Biochemist: How does a binder grip a site where small helix residues and exposed loop backbone lie beside tryptophans and acidic side chains? It has to cover greasy surface without leaving polar groups unpaired. The target is an Activator of Hsp90 ATPase homologue 1/2-like C-terminal domain-containing protein from Pseudonocardiaceae, possibly just one domain of it.

Target sequence: MRGEAGLTEDGRFALRFERRFAHPREKVWRALTERDQLRAWFVQILDYDRSRLEFTEGASLAFVPTAGAAGVGTVVRADRPRLLEYTWDGETLRFELLADGEDACTLVFTNIVDDEATGSAVAPGWEAGLELLAAFLDGAR

Starting minibinder, 81 residues: SEEFTEEERERVDELKEKLREKGVSESLIELIFELIRKLKDPKEFIERVKFAVDKLPASKLQLVLIMIANAILYPIKQALQ

Predicted structure:
């Protein structure tokens, strides 16, 4: 797993991570979309009881941290089990799952941010989150 | 140790003031530095906060600090396994 970076067509900055999982896409999809699973690996200081994390296309999202102000977002795409894309305060999180047979997949996670400096600052946090996701999937049935 | 050295304390106090000036909530500022204080080697994360406050606009600081907290909390979760 590694973060890669580049400019988008609109001049923002895309961080891209690839991670192969020995798990089917549907299992990974549940980890990306179910509140009780997100709590195990996703952004660690979110209050998952107060956040609104319902991943239906067009739905609004609320990211309520345990400290600090709430963030907002919108679900842009939810094409289960292949593509989840949503915004968080104007930044994009996109999760694409590419099947690798029946029992494995590759996750392509893209975080689109305003600039390279922002990307450099958040990349280690996403790397940490993806390591927790891998550990969660390996411990889940 | 869970205490900042005198040099680290002075840097932390300066960074807290800069974060307040940029409108970051006191609760998030205190959370971040409480997490950093508990690290065996807080210097790397003090420098990451410094980079953020020096290079990024105020509107980006909260989400970046939240993601810095992710990076801090990962090794703690690993140690509890």
């Amino acid at each position: 797993m590694r973060g890669e970076a580049g400019l988008t067509e609109d001049g923002r900055f895309a961080l891209r991570f690839e991670r192969r999982f020995a798990h089917p896409r549907e299992k990974v999809w549940r980890a990306l979309t179910e509140r009780d699973q997100l709590r195990a690996w996703f952004v660690q200081i979110l209050d998952y009881d107060r956040s609104r994390l319902e991943f239906t296309e067009g739905a609004s999202l609320a990211f309520v941290p345990t400290a600090g102000a709430a963030g907002v977002g919108t679900v842009v795409r939810a094409d289960r089990p292949r593509l989840l894309e949503y915004t968080w305060d104007g930044e994009t999180l996109r999760f694409e799952l590419l099947a690798d047979g029946e029992d494995a997949c590759t996750l392509v996670f893209t975080n689109i941010v305003d600039d390279e400096a922002t990307g450099s600052a958040v990349a280690p946090g996403w790397e940490a989150g993806l390591e927790l996701l891998a550990a969660f999937l390996d411990g889940a049935r | 140790s869970e205490e900042f050295t005198e040099e680290e304390r002075e840097r932390v106090d300066e960074l807290k003031e800069k974060l307040r000036e940029k409108g970051v909530s006191e609760s998030l500022i205190e959370l971040i530095f409480e997490l950093i204080r508990k690290l065996k080697d807080p210097k790397e994360f003090i420098e990451r906060v410094k980079f953020a406050v020096d290079k990024l606009p105020a509107s980006k600081l909260q989400l970046v600090l939240i993601m810095i907290a992710n990076a801090i909390l990962y090794p703690i979760k690993q140690a509890l396994q």

Structural biologist: All the structures and binding outcomes here are computed predictions, with no assay behind them. Each design is made from the running best, initially this minibinder, and its substitutions carry forward only if it ranks better.

Biochemist: What happens with L31->S in binder helix 2 and R48->I in helix 3?

Structural biologist: L31 rests against target I45 and A67, and R48 against target P124. The design ranks far worse. The binder has no reliable placement, so there are no new contacts to interpret. Serine may leave a hydrophobic patch uncovered, but either substitution could be responsible.

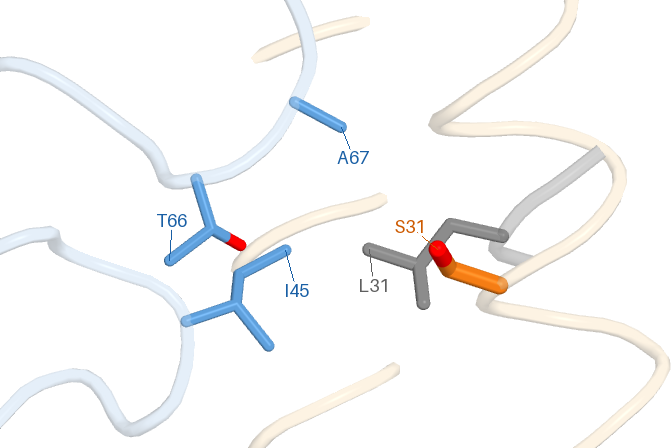
Binder L31->S, with the old side chain gray, the new one orange, and target I45, T66 and A67 blue. Throughout, dashed lines are the polar contacts of just the one model drawn; a bond that most other predictions lack is treated as absent in the text.

Biochemist: What about F51->T in helix 3 with L63->M in helix 4?

Structural biologist: F51 touches target A117, while L63 lies against target W88 and E91. The ranking is about the same. Threonine makes no lasting contact, methionine keeps only W88, and some packing on target P65 and I45 disappears, suggesting that the interface tolerates a little loosening.

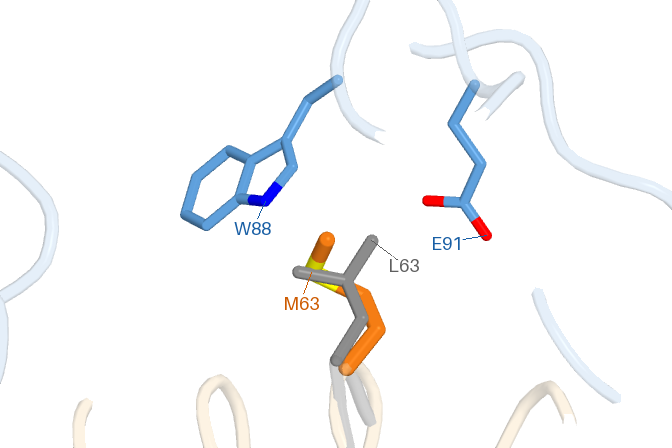
Binder L63->M beside target W88 and E91.

Biochemist: And K60->R with M67->W, both in helix 4?

Structural biologist: K60 forms salt bridges with target E91 and D114, and M67 sits against target V122, G125 and W126. This pair ranks worse. Arginine retains only the D114 bridge. Tryptophan reaches target V43 and W88 and hydrogen-bonds to E91, but binder N70 loses its bond to the G125 backbone. The bulky ring may shift the helix, though the lost salt bridge could also matter.

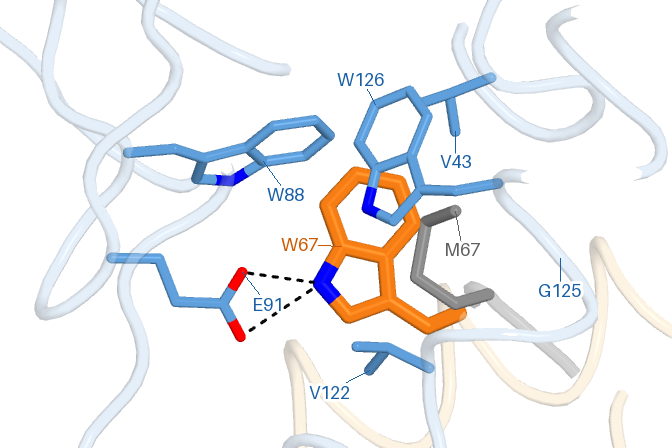
Binder M67->W among target V43, W88, E91, V122 and W126.

Biochemist: How does I66->Y fare in the same helix?

Structural biologist: I66 contacts target I45 and P65. With tyrosine, the design ranks worse. The ring adds target V43 and W88 and a hydrogen bond to the target's A69 backbone, while the binder's own A69 loses target I45. Perhaps the new bond does not repay the cost of fitting a hydroxyl into greasy surroundings.

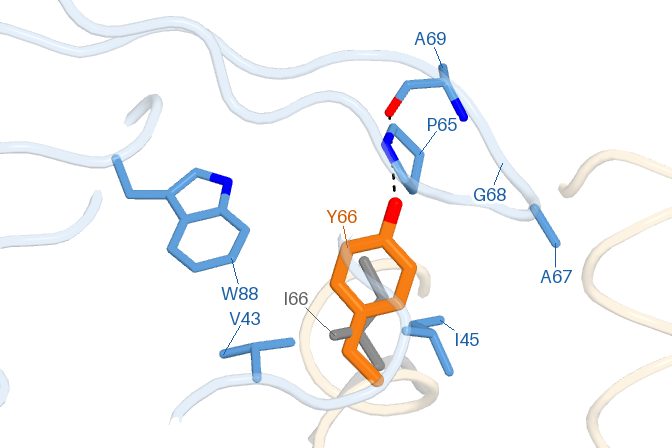
Binder I66->Y with target V43, I45, P65, A69 and W88.

Biochemist: Back in helix 2, what does L28->V do?

Structural biologist: L28 leans on target A67. Valine ranks far worse. It still touches A67, but binder S27 loses its hydrogen bond to target G68, and binder A71 loses target P124. A shorter, beta-branched residue is less suited to a helix and may change how the binder sits against this loop.

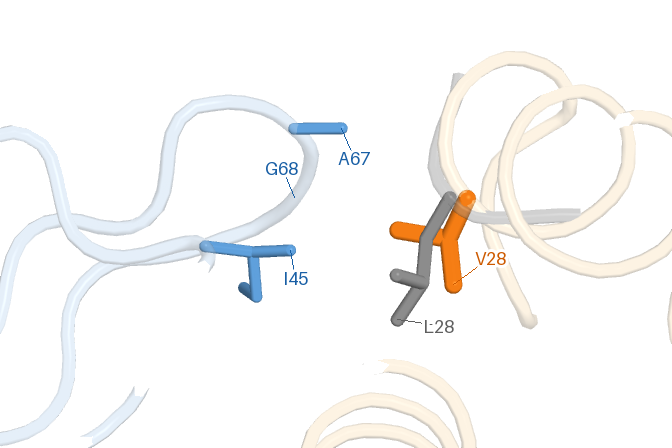
Binder L28->V near target I45, A67 and G68.

Biochemist: Suppose helix 4 takes Y74->T and K77->A.

Structural biologist: Y74 covers target A128, E131 and L132, while K77 hydrogen-bonds to target Q44 and touches L132. The design ranks roughly level with the running best. Threonine keeps A128 and L132, alanine has no persistent partner, and binder Q78 now meets L132. That neighbour may help compensate for the smaller side chains.

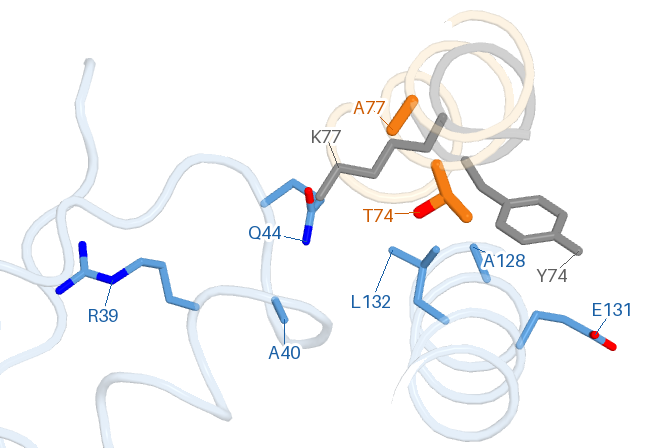
Binder Y74->T and K77->A facing target Q44, A128, E131 and L132.

Biochemist: What comes of S27->L with L28->Q in helix 2?

Structural biologist: S27 hydrogen-bonds to the target G68 backbone, next to where L28 meets target A67. Together the substitutions rank far worse. The new leucine only grazes A67, and glutamine just brushes A67 and G68. Reversing the polar and hydrophobic positions probably spoils the fit to the loop, although their effects cannot be separated.

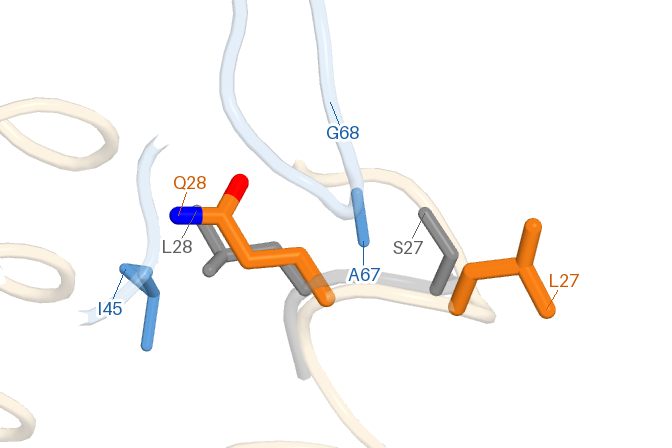
Binder S27->L and L28->Q beside target I45, A67 and G68.

Biochemist: What about N70->Q in helix 4?

Structural biologist: N70 nestles against target V43, Q44 and G125, hydrogen-bonding to the backbone of Q44 and G125. Glutamine ranks better, and this design becomes the running best. The packing partners stay, but the backbone bonds now go to target F42 and Q44. The extra methylene plausibly lets the amide reach that loop with more favorable geometry.

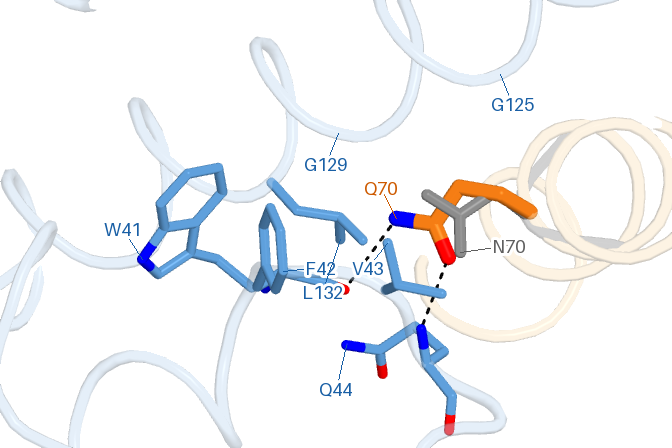
Binder N70->Q with target F42, V43, Q44 and G125.

Biochemist: With Q70 in place, how does S25->N do?

Structural biologist: S25, in a binder loop, only skims target G68. The ranking hardly moves. Asparagine makes fuller contact with G68, but binder S27 loses its hydrogen bond there, so the gain and loss may cancel. Serine stays.

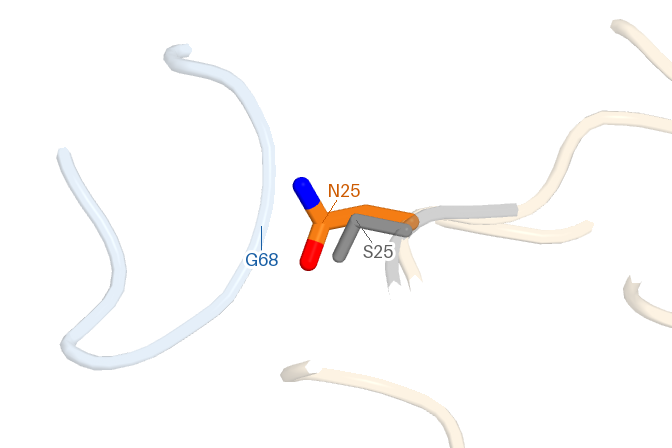
Binder S25->N next to target G68.

Biochemist: And K77->L, near the end of helix 4?

Structural biologist: In the running best, K77 hydrogen-bonds to target Q44. Leucine ranks about the same. It cannot form that bond and scarcely reaches Q44, which suggests, as the earlier alanine does, that the bond contributes little.

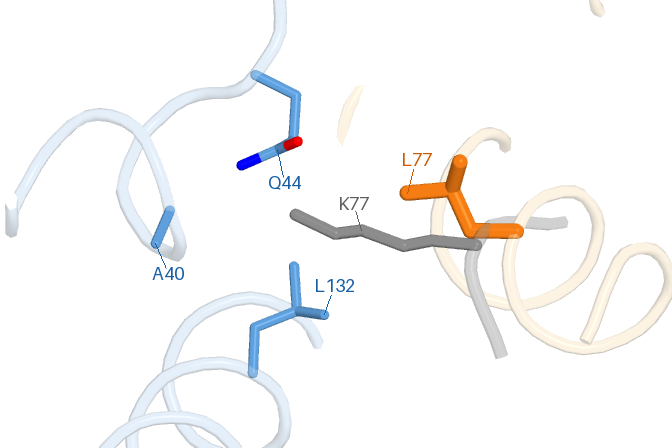
Binder K77->L near target A40, Q44 and L132.

Biochemist: What does L28->G do in helix 2?

Structural biologist: Here too, L28 starts against target A67. The design ranks far worse, and no dependable bound arrangement emerges. Glycine removes the side chain and makes a helix more flexible. Alongside valine and glutamine, it suggests that this position needs leucine's hydrophobic reach, and perhaps its support of the helix.

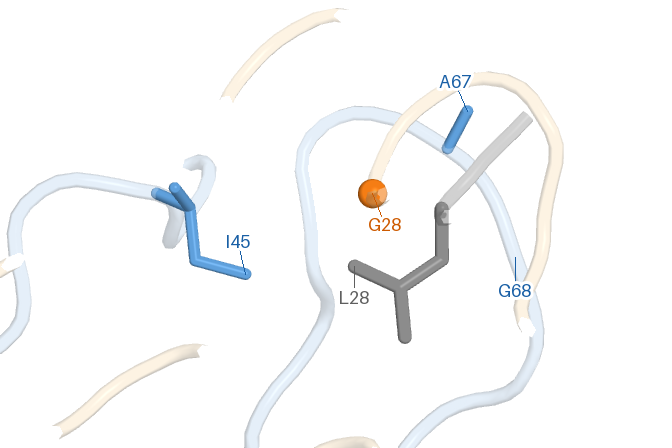
Binder L28->G opposite target I45, A67 and G68.

Biochemist: How about M67->V in helix 4?

Structural biologist: M67 lies over target V122, G125 and W126. The ranking is essentially unchanged. Valine meets the same residues, so a compact hydrophobic side chain seems sufficient here. The running best keeps methionine.

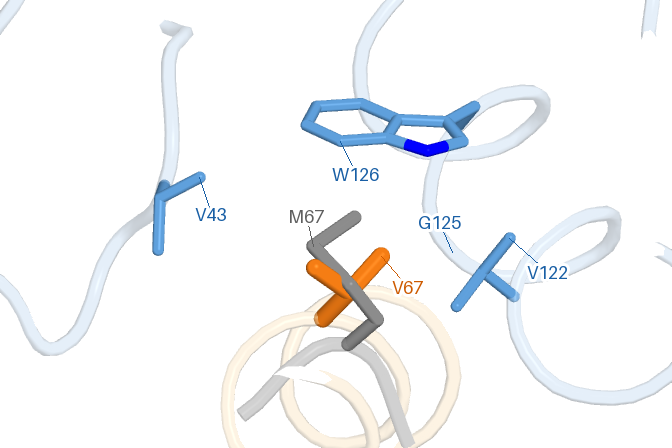
Binder M67->V among target V43, V122, G125 and W126.

Biochemist: What follows from S27->D in helix 2 with Q62->N in helix 4?

Structural biologist: S27 touches target A67 and bonds to the target G68 backbone. Q62 touches target G68 and A69, bonding to the latter's backbone. This design ranks better and takes over as the running best. Both new residues preserve those hydrogen bonds, while N62 gives up G68 and binder L28 gains it. The shorter amide may let the loop settle against leucine, but neither substitution is tested alone.

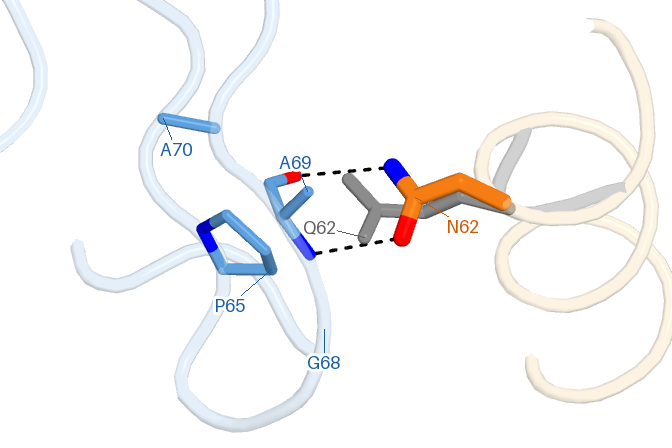
Binder Q62->N beside target P65, G68, A69 and A70.

Biochemist: And S25->K in the loop, with P75->A in helix 4?

Structural biologist: S25 makes only glancing contact with target G68, and P75 has no regular partner on the target. The pair ranks better, so both carry forward. Lysine lies along target G68 and A69, while A75 still makes no consistent contact. Lysine's long chain may cover the loop, and alanine may steady the helix by restoring the backbone NH that proline lacks. Either could explain the gain.

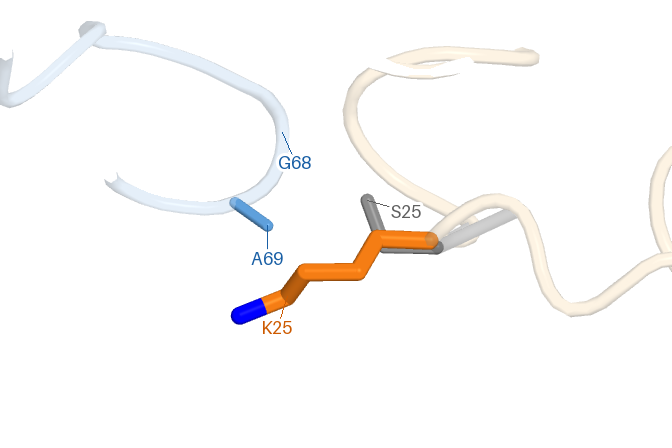
Binder S25->K with target G68 and A69.

Biochemist: Where does I66->F in helix 4 come out?

Structural biologist: I66 still rests on target I45 and P65. Phenylalanine ranks on a par with it and is not kept. It retains those partners and adds target W88, while binder A69 loses I45. Since this ring is tolerated, tyrosine's hydroxyl looks like the earlier problem, although the surrounding binder sequence differs.

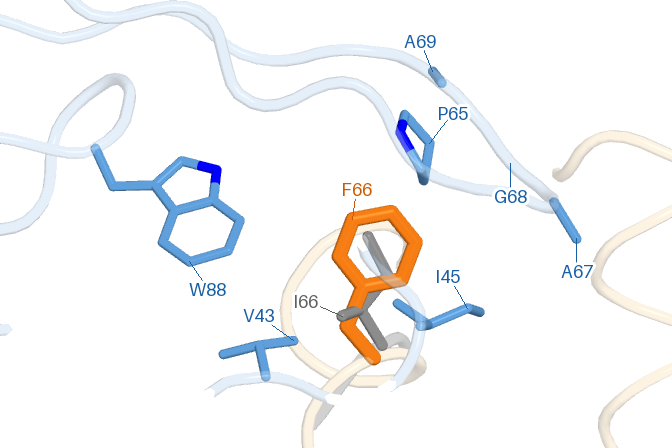
Binder I66->F among target V43, I45, P65 and W88.

Biochemist: What about K55->N in helix 3?

Structural biologist: K55 is only just in contact with target A117. There is no real change in ranking, and lysine stays. Asparagine is equally marginal, so this position appears peripheral, even though binder L63 picks up target E91.

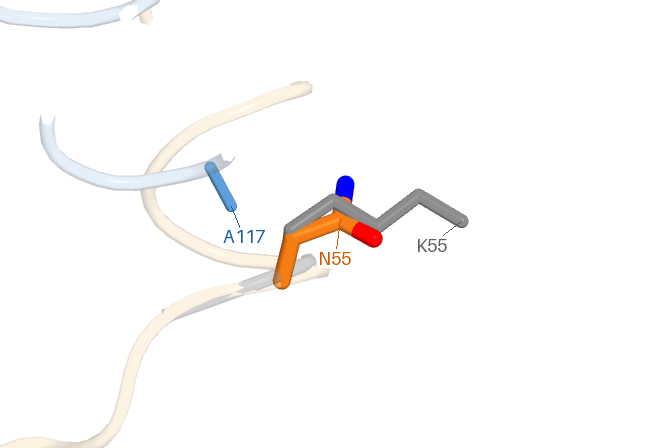
Binder K55->N near target A117.

Biochemist: How do K60->N and N62->W fare in helix 4?

Structural biologist: K60 pairs with the charges of target E91 and D114, and N62 bonds to the target A69 backbone. The design ranks worse. N60 offers a hydrogen bond to D114 in place of the salt bridges, and tryptophan touches target A69 without bonding to it. Binder L63 gains E91, but that apparently cannot offset the loss of charge pairing, the backbone bond, or both.

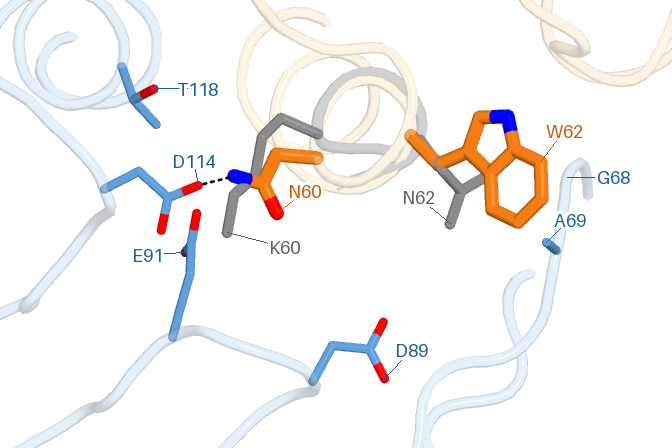
Binder K60->N and N62->W with target G68, A69, E91 and D114.

Biochemist: Which design is best overall?

Structural biologist: The one carrying S25->K, S27->D, Q62->N, N70->Q and P75->A. It ranks far better than the start, and its interface is predicted with confidence.

Final sequence: SEEFTEEERERVDELKEKLREKGVKEDLIELIFELIRKLKDPKEFIERVKFAVDKLPASKLNLVLIMIAQAILYAIKQALQ

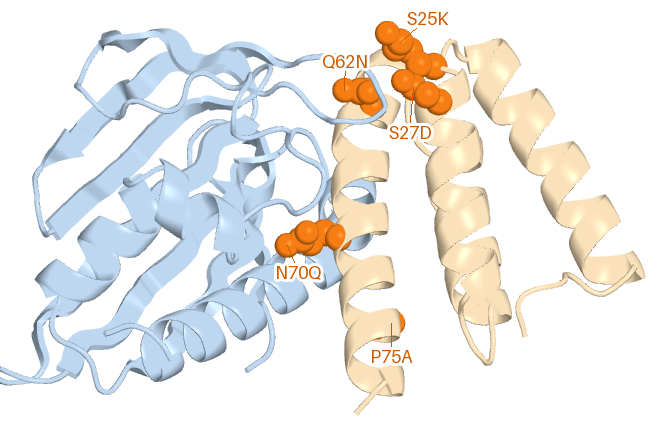
The whole final complex, with the target pale blue, the binder pale orange, and side chains that differ from the start as orange spheres.

Biochemist: So what does this target want from a binder?

Structural biologist: The predictions favor a close fit to the target loop from A67 to A69. Binder L28 has the clearest support, since every design replacing it ranks far worse. Paired substitutions also point to hydrophobic L31, short hydrogen-bonding residues at binder 27 and 62, and lysine at 25 together with alanine at 75.

Along binder helix 4, they favor glutamine at 70 to reach the backbone of target F42 and Q44, hydrophobic side chains at binder 63, 66 and 67, and probably lysine at 60 facing target E91 and D114. Binder positions 51, 55, 74 and 77 tolerate the replacements tried.

The predictions argue against shrinking binder L28 or putting tyrosine at 66 and, less certainly, against tryptophan at 62 or 67. Touching more of the target is not enough: the favored designs combine hydrophobic packing with polar groups of suitable length to meet its exposed backbone.